# A nanobody against a Bacteroidales zinc D-Ala-D-Ala carboxypeptidase

The most distinctive residue of this site was the target's N-terminal methionine, which offered both a flexible hydrophobic side chain and backbone available for hydrogen bonding. The target was a zinc D-Ala-D-Ala carboxypeptidase from Bacteroidales, and the binder was a nanobody. All structures and binding effects here came from computational prediction, not from bench experiments.

Target sequence: MTPNFPLAELLRSPTAQFHSVSNLPGMDELNALMDLAVYLLQPLRNAAGCPVTVTSGYRSPQLNKIVNGAKNSQHMKGQAADCTAPCGADRLLDILQSLNIPFDQAILYRKRNFLHLSYNPSNNRRQIIIKK

Starting nanobody: EVQLVESGGGLVQTGGSLRLSCTASGSYSSFLFIGWYRQVPGTQYELVAGIASGNTFIYEDSVKGRFTISRDNAKNTLYLQMNSLKPEDTGMYYCAGRLYNRRPWSWGQGTQVTVSS

Predicted structure:
Amino acid sequence: MTPNFPLAELLRSPTAQFHSVSNLPGMDELNALMDLAVYLLQPLRNAAGCPVTVTSGYRSPQLNKIVNGAKNSQHMKGQAADCTAPCGADRLLDILQSLNIPFDQAILYRKRNFLHLSYNPSNNRRQIIIKK
Amino acid sequence: EVQLVESGGGLVQTGGSLRLSCTASGSYSSFLFIGWYRQVPGTQYELVAGIASGNTFIYEDSVKGRFTISRDNAKNTLYLQMNSLKPEDTGMYYCAGRLYNRRPWSWGQGTQVTVSS
């Protein structure tokens, strides 16, 4: 996909593999994943200067049910990725804000130390939510 | 500008094989994604198989083990080898791709695949 975010990483799900369920995006979701990688994830990775790992990217409707995801999850639309990095999720959020990288939603999970990021070109709200 | 031209469609019996080709020409950068989509009239386009930049290959579940996507970079040609064809594989097959620095997809004109019983 982009240099640091191959499509395989955006589609990878050990949970889907364990349950033998499909995690194949449709055309709209694949297009959204391309936008997410090109305009949000890759610029964030470049600025962070350390590896950024996608632990959960696209979720098929079946997979989203298995993981008890939200009914209208942006992961099902190909618009979201949960990210970790050695520099920490707090640091990723600081970089995202300071460099004015476009995003729809950024949810910081401090205890679990990951950042949920979404990108929606028709409505990038720049909404920030901090969770413990 | 990129132009995509498909070939290799036709009529084949159940169990038969076809090889589709898609040749890219014109002035363009690299593809972020390029693949094969199919449509039966009145339905949505269905991704059949594709190659993402960085050599990630994806296949629709119903074609895994029967279809193989490949690319010859020297010829700027994408291939879809379709084996063990079934009547439900019948449809118009399109080559489509998205370039790294462009949002609009580039589409071929399509090639008809018809699998008779």

Numbering is sequential along each chain rather than by an antibody scheme, and all edits were in the binder.

## The hydrophobic patch and its polar rim

The first variant combined L32A and T56R. L32 in CDR1 had rested against target M1, M34 and V38, while T56 in CDR2 had touched target L7 and A8 and hydrogen-bonded to the A8 backbone. Predicted binding was greatly reduced. No reliable complex emerged, so lost packing from alanine and crowding from arginine were only possible explanations.

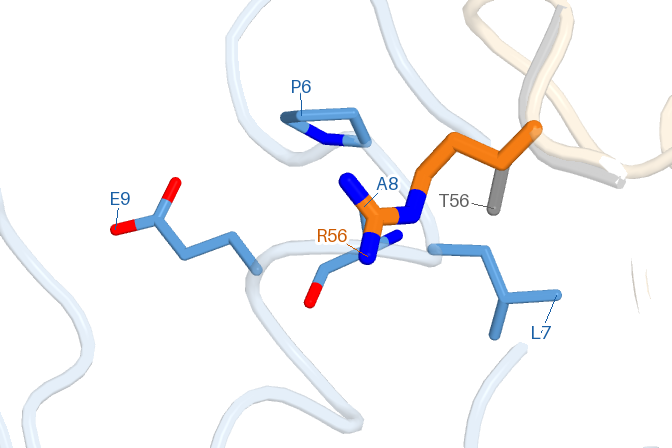
T56R overlaid on the earlier pose near target P6, L7, A8 and E9, with the old side chain gray, the new one orange and target residues blue. The close-ups each come from a single predicted structure, whose polar contacts are dashed; the text counts only contacts that most of the models share.

Next came L32P, F33M, Y59R and R98Q. Beside L32, F33 had covered target L7, L30 and M34, and Y59 had grazed target L24. R98 in CDR3 had hydrogen-bonded to target N31, leaned on M34 and formed a salt bridge with D35. The variant came out far behind in the prediction. It had no dependable pose, perhaps because hydrophobic and charged contacts were disturbed together.

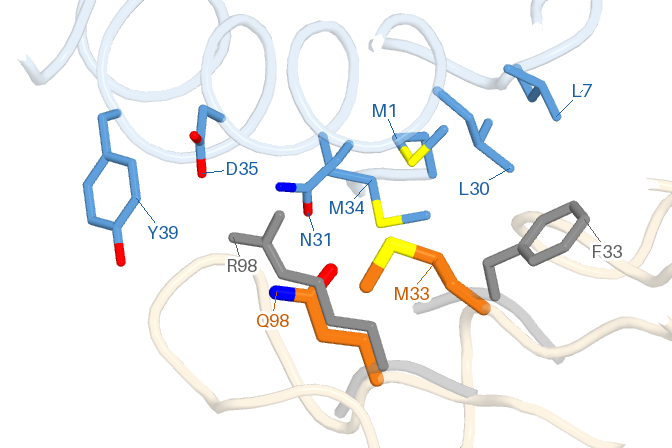
R98Q and F33M on the earlier pose, near target L7, L30, N31, M34 and D35.

A52R, T56F, Y100V and R103K changed CDR2 and CDR3. A52 and T56 had both touched target L7, Y100 had lain against target T2, and R103 had paired with target D35 and touched P121. Computed binding went down sharply. The placement was uncertain, though arginine and phenylalanine may have been too bulky beside L7.

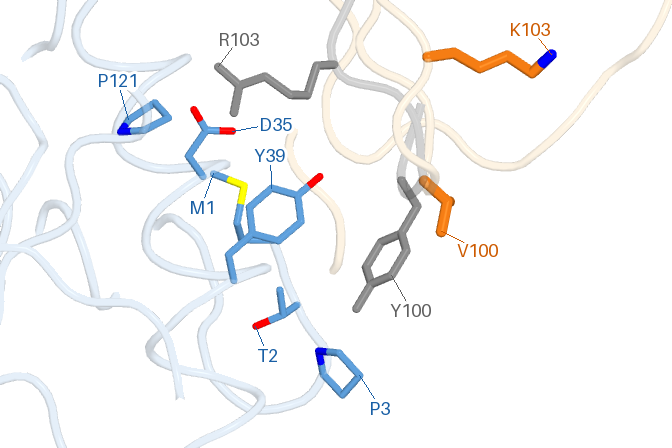
R103K and Y100V on the earlier pose, near target T2, D35 and P121.

I58R and R103P replaced the CDR2 isoleucine lying against target L7 and L24, and an arginine paired with target D35. This variant was predicted to bind far more weakly. Without a trustworthy structure, a charge in the hydrophobic patch and a proline constraining CDR3 were both suspects.

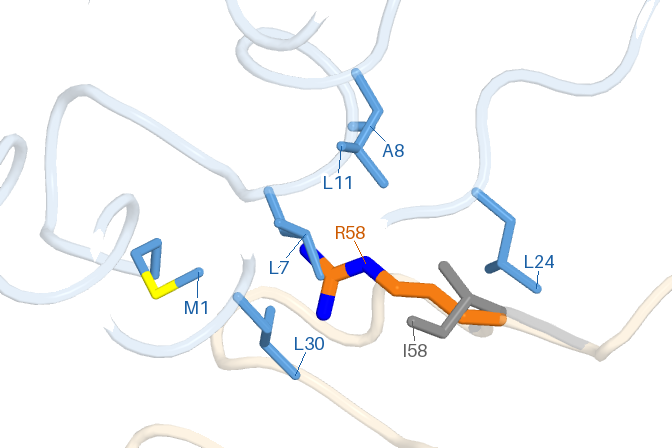
I58R on the earlier pose, near target L7, L11 and L24.

F33H, T56V, R98Y and R103K altered the ring over the patch, the threonine bonded to target A8 and the arginines at target D35. The set was predicted to impair binding severely. No clear binding mode remained, and no single edit could be blamed.

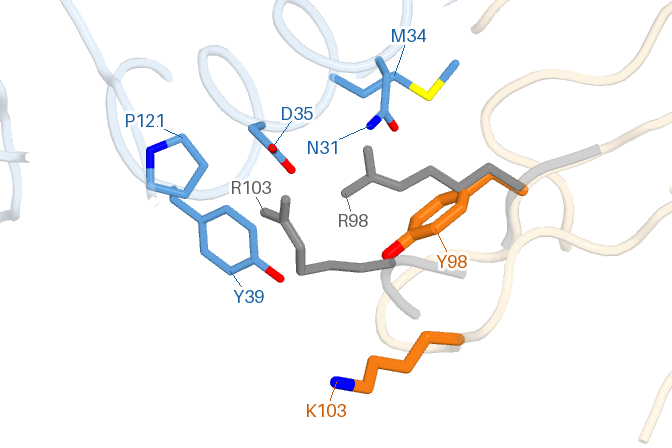
R98Y and R103K on the earlier pose, near target N31, M34, D35 and P121.

T56N and I58G both changed residues that had touched target L7. Predicted binding fell far below that of the starting design, still the running best. The complex could not be modelled reliably, but glycine would have left no side chain to cover the target's leucines.

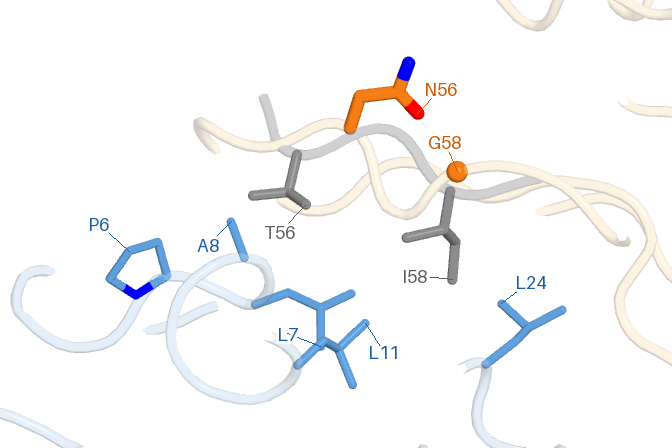
T56N and I58G on the earlier pose, near target L7, A8 and L24.

## Around the target's N-terminus

Y100R alone replaced the tyrosine resting on target T2. It came out behind in the prediction. The arginine only brushed target M1, while binder L32 lost its M1 contact and T56 its bond to target A8. The ring may therefore have helped seat the neighboring loops.

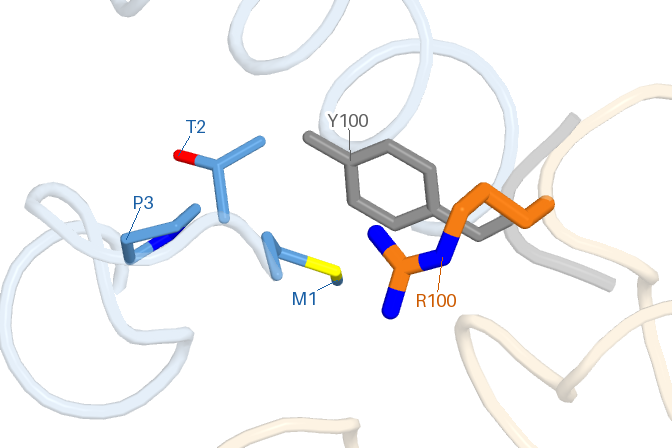
Y100R beside target M1, T2 and P3.

G54D added a side chain at a CDR2 position that had made no lasting contact. Computed binding went up greatly, and this variant became the running best. D54 hydrogen-bonded to the backbone of target M1 and L7 and lay against P6, while binder I58 gained contact with target L11. A carboxylate readily accepts hydrogen bonds from backbone NH groups, which probably explained the fit.

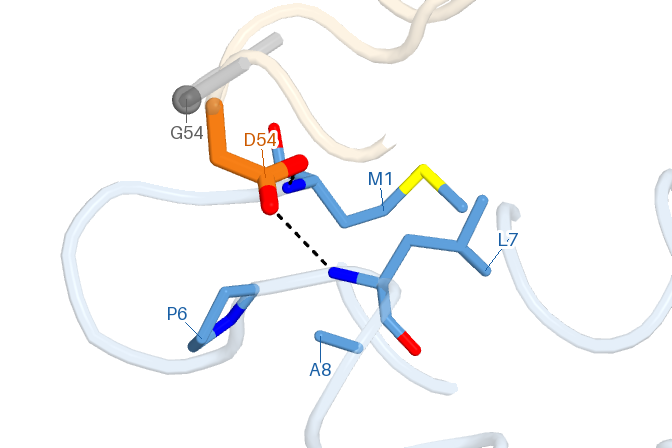
G54D beside target M1, P6, L7 and A8.

## The central patch and the flanking loops

L32M and I58L were added next. In the running best, L32 had touched target M34 and V38, and I58 had touched target L7 and L11. The pair was predicted to improve binding, and both edits were carried forward. Those contacts persisted, with M32 also reaching target M1 and L58 reaching target L24. Binder Y100 also engaged M1. The reshaped hydrophobic side chains plausibly filled the surface better, although neither edit was tested alone.

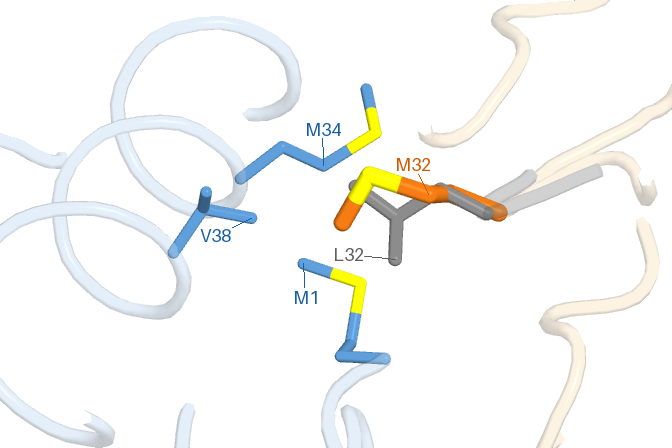
L32M beside target M1, M34 and V38.

T56V and R103E replaced the hydroxyl bonded to target A8 and reversed a charge paired with target D35. Predicted binding was strongly reduced. V56 still touched target L7 and A8 but lacked the hydrogen bond, and E103 made no stable contact. The missing bond, repulsion from D35, or both could have been responsible.

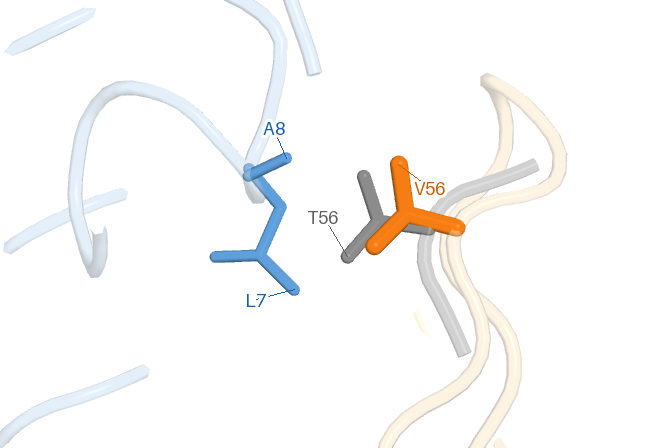
T56V beside target L7 and A8.

In A52F, S53N, T56D and Y59V, the old residues had respectively touched target L7, bonded to the M1 backbone, bonded to the A8 backbone and skimmed L24. The prediction put this variant far behind the running best. F52 reached target M1, L7 and M34, while N53 and V59 had no persistent contacts. D56 bonded to the M1 and L7 backbone, but binder D54 lost target M1 and P6, and F33 lost L7. The new contacts seemed to displace existing ones.

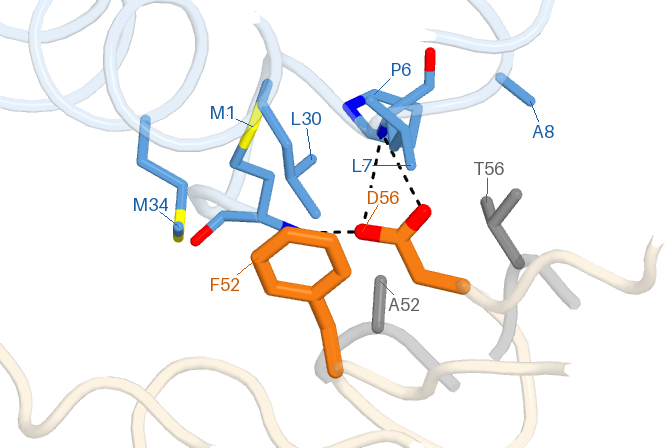
T56D and A52F beside target M1, P6, L7 and M34.

D54G and R98G removed the side chains that had held the target's N-terminal backbone and its N31, M34 and D35. Computed binding dropped steeply. No convincing pose remained, consistent with losing polar anchors on both sides of the patch.

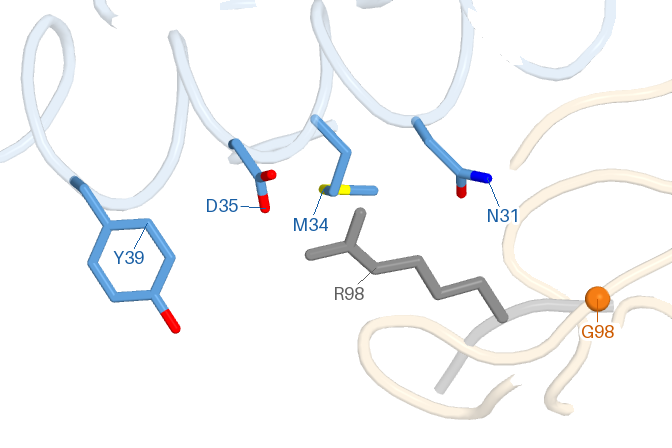
R98G near target N31, M34, D35 and Y39.

A52V, S53A, D54Q and T56S reworked the CDR2 stretch that had contacted target M1, P6, L7 and A8. The result was predicted to bind much more weakly. Its position on the target was unresolved. Glutamine, longer and uncharged, may have replaced aspartate poorly, but the other edits could also have contributed.

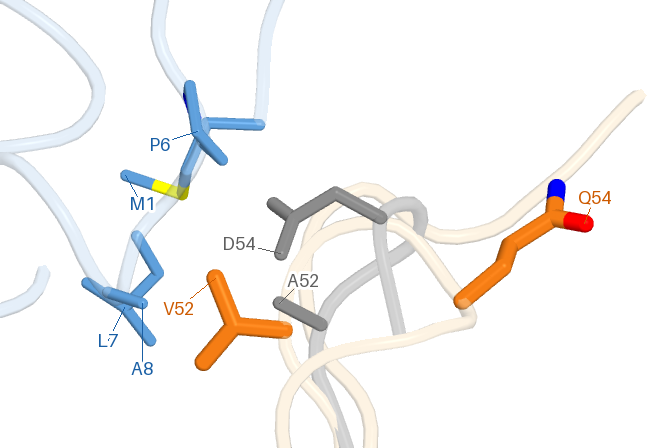
D54Q and A52V on the earlier pose, near target M1, P6, L7 and A8.

## CDR3 and the helix from M27 to Y39

Another variant combined S53N, R102A, P104R and W105N. S53 had bonded to the target's M1 backbone, and R102 and P104 had made no sustained contact. W105 had covered target M27, L30 and M34 and hydrogen-bonded to N31. Predicted binding was improved, and all four edits entered the running best.

N53 kept the backbone bond and also packed against M1. A102 just reached target Y39, R104 stayed clear, and N105 only grazed M27 and N31. Framework residues Y45 and E60 gained contacts with target M27 and L24, respectively, while R103 lost its salt bridge. The nanobody may have settled differently, but the contacts did not clearly explain the gain.

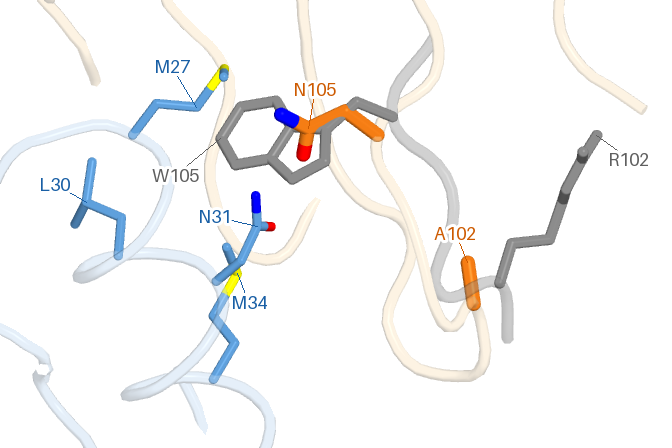
W105N and R102A, with target M27, L30, N31 and M34.

R98E alone reversed the charge of the residue that had bonded to target N31, touched M34 and paired with D35. It was predicted to impair binding heavily. E98 retained only the M34 contact, and binder D61 lost its hydrogen bond to target S22. Replacing a salt bridge with like charges was the likely cause.

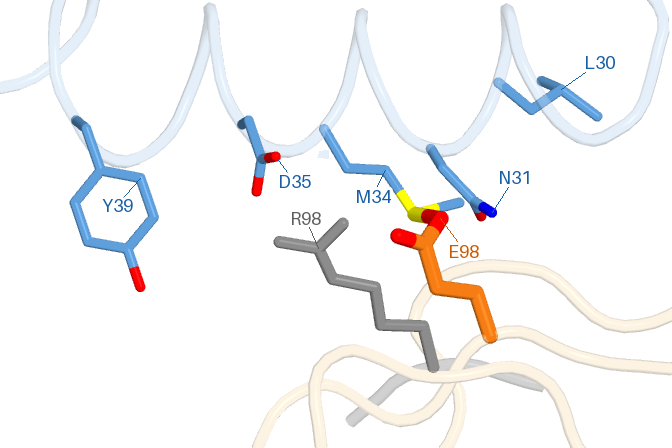
R98E beside target N31, M34 and D35.

## What this target wants from a binder

The overall best design carried L32M, S53N, G54D, I58L, R102A, P104R and W105N, and was predicted to bind far more tightly than the start.

Final sequence: EVQLVESGGGLVQTGGSLRLSCTASGSYSSFMFIGWYRQVPGTQYELVAGIANDNTFLYEDSVKGRFTISRDNAKNTLYLQMNSLKPEDTGMYYCAGRLYNARRNSWGQGTQVTVSS

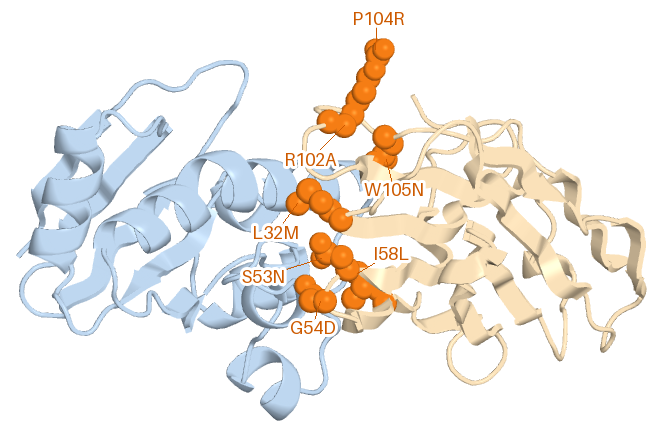
The whole final complex, with the target pale blue, the binder pale orange and side chains that differ from the start as orange spheres.

The predictions favored a hydrophobic center between polar anchors. The firmest evidence, from single edits, supported aspartate at binder position 54 against the target's M1 and L7 backbone, and arginine at 98 facing target N31 and D35. Tyrosine was also preferred over arginine at 100.

Combined edits suggested hydrophobic residues at 32, 33 and 58, a small residue at 52 and a hydrogen-bonding threonine at 56. Framework aromatics Y37, Y45 and W107 covered target M27, though they were never varied. Neither W105 nor the R103 salt bridge was indispensable. The predictions disfavored acidic residues facing target D35, and variants that added bulk at 52 or 56, or that truncated or charged the side chains at 32 or 58.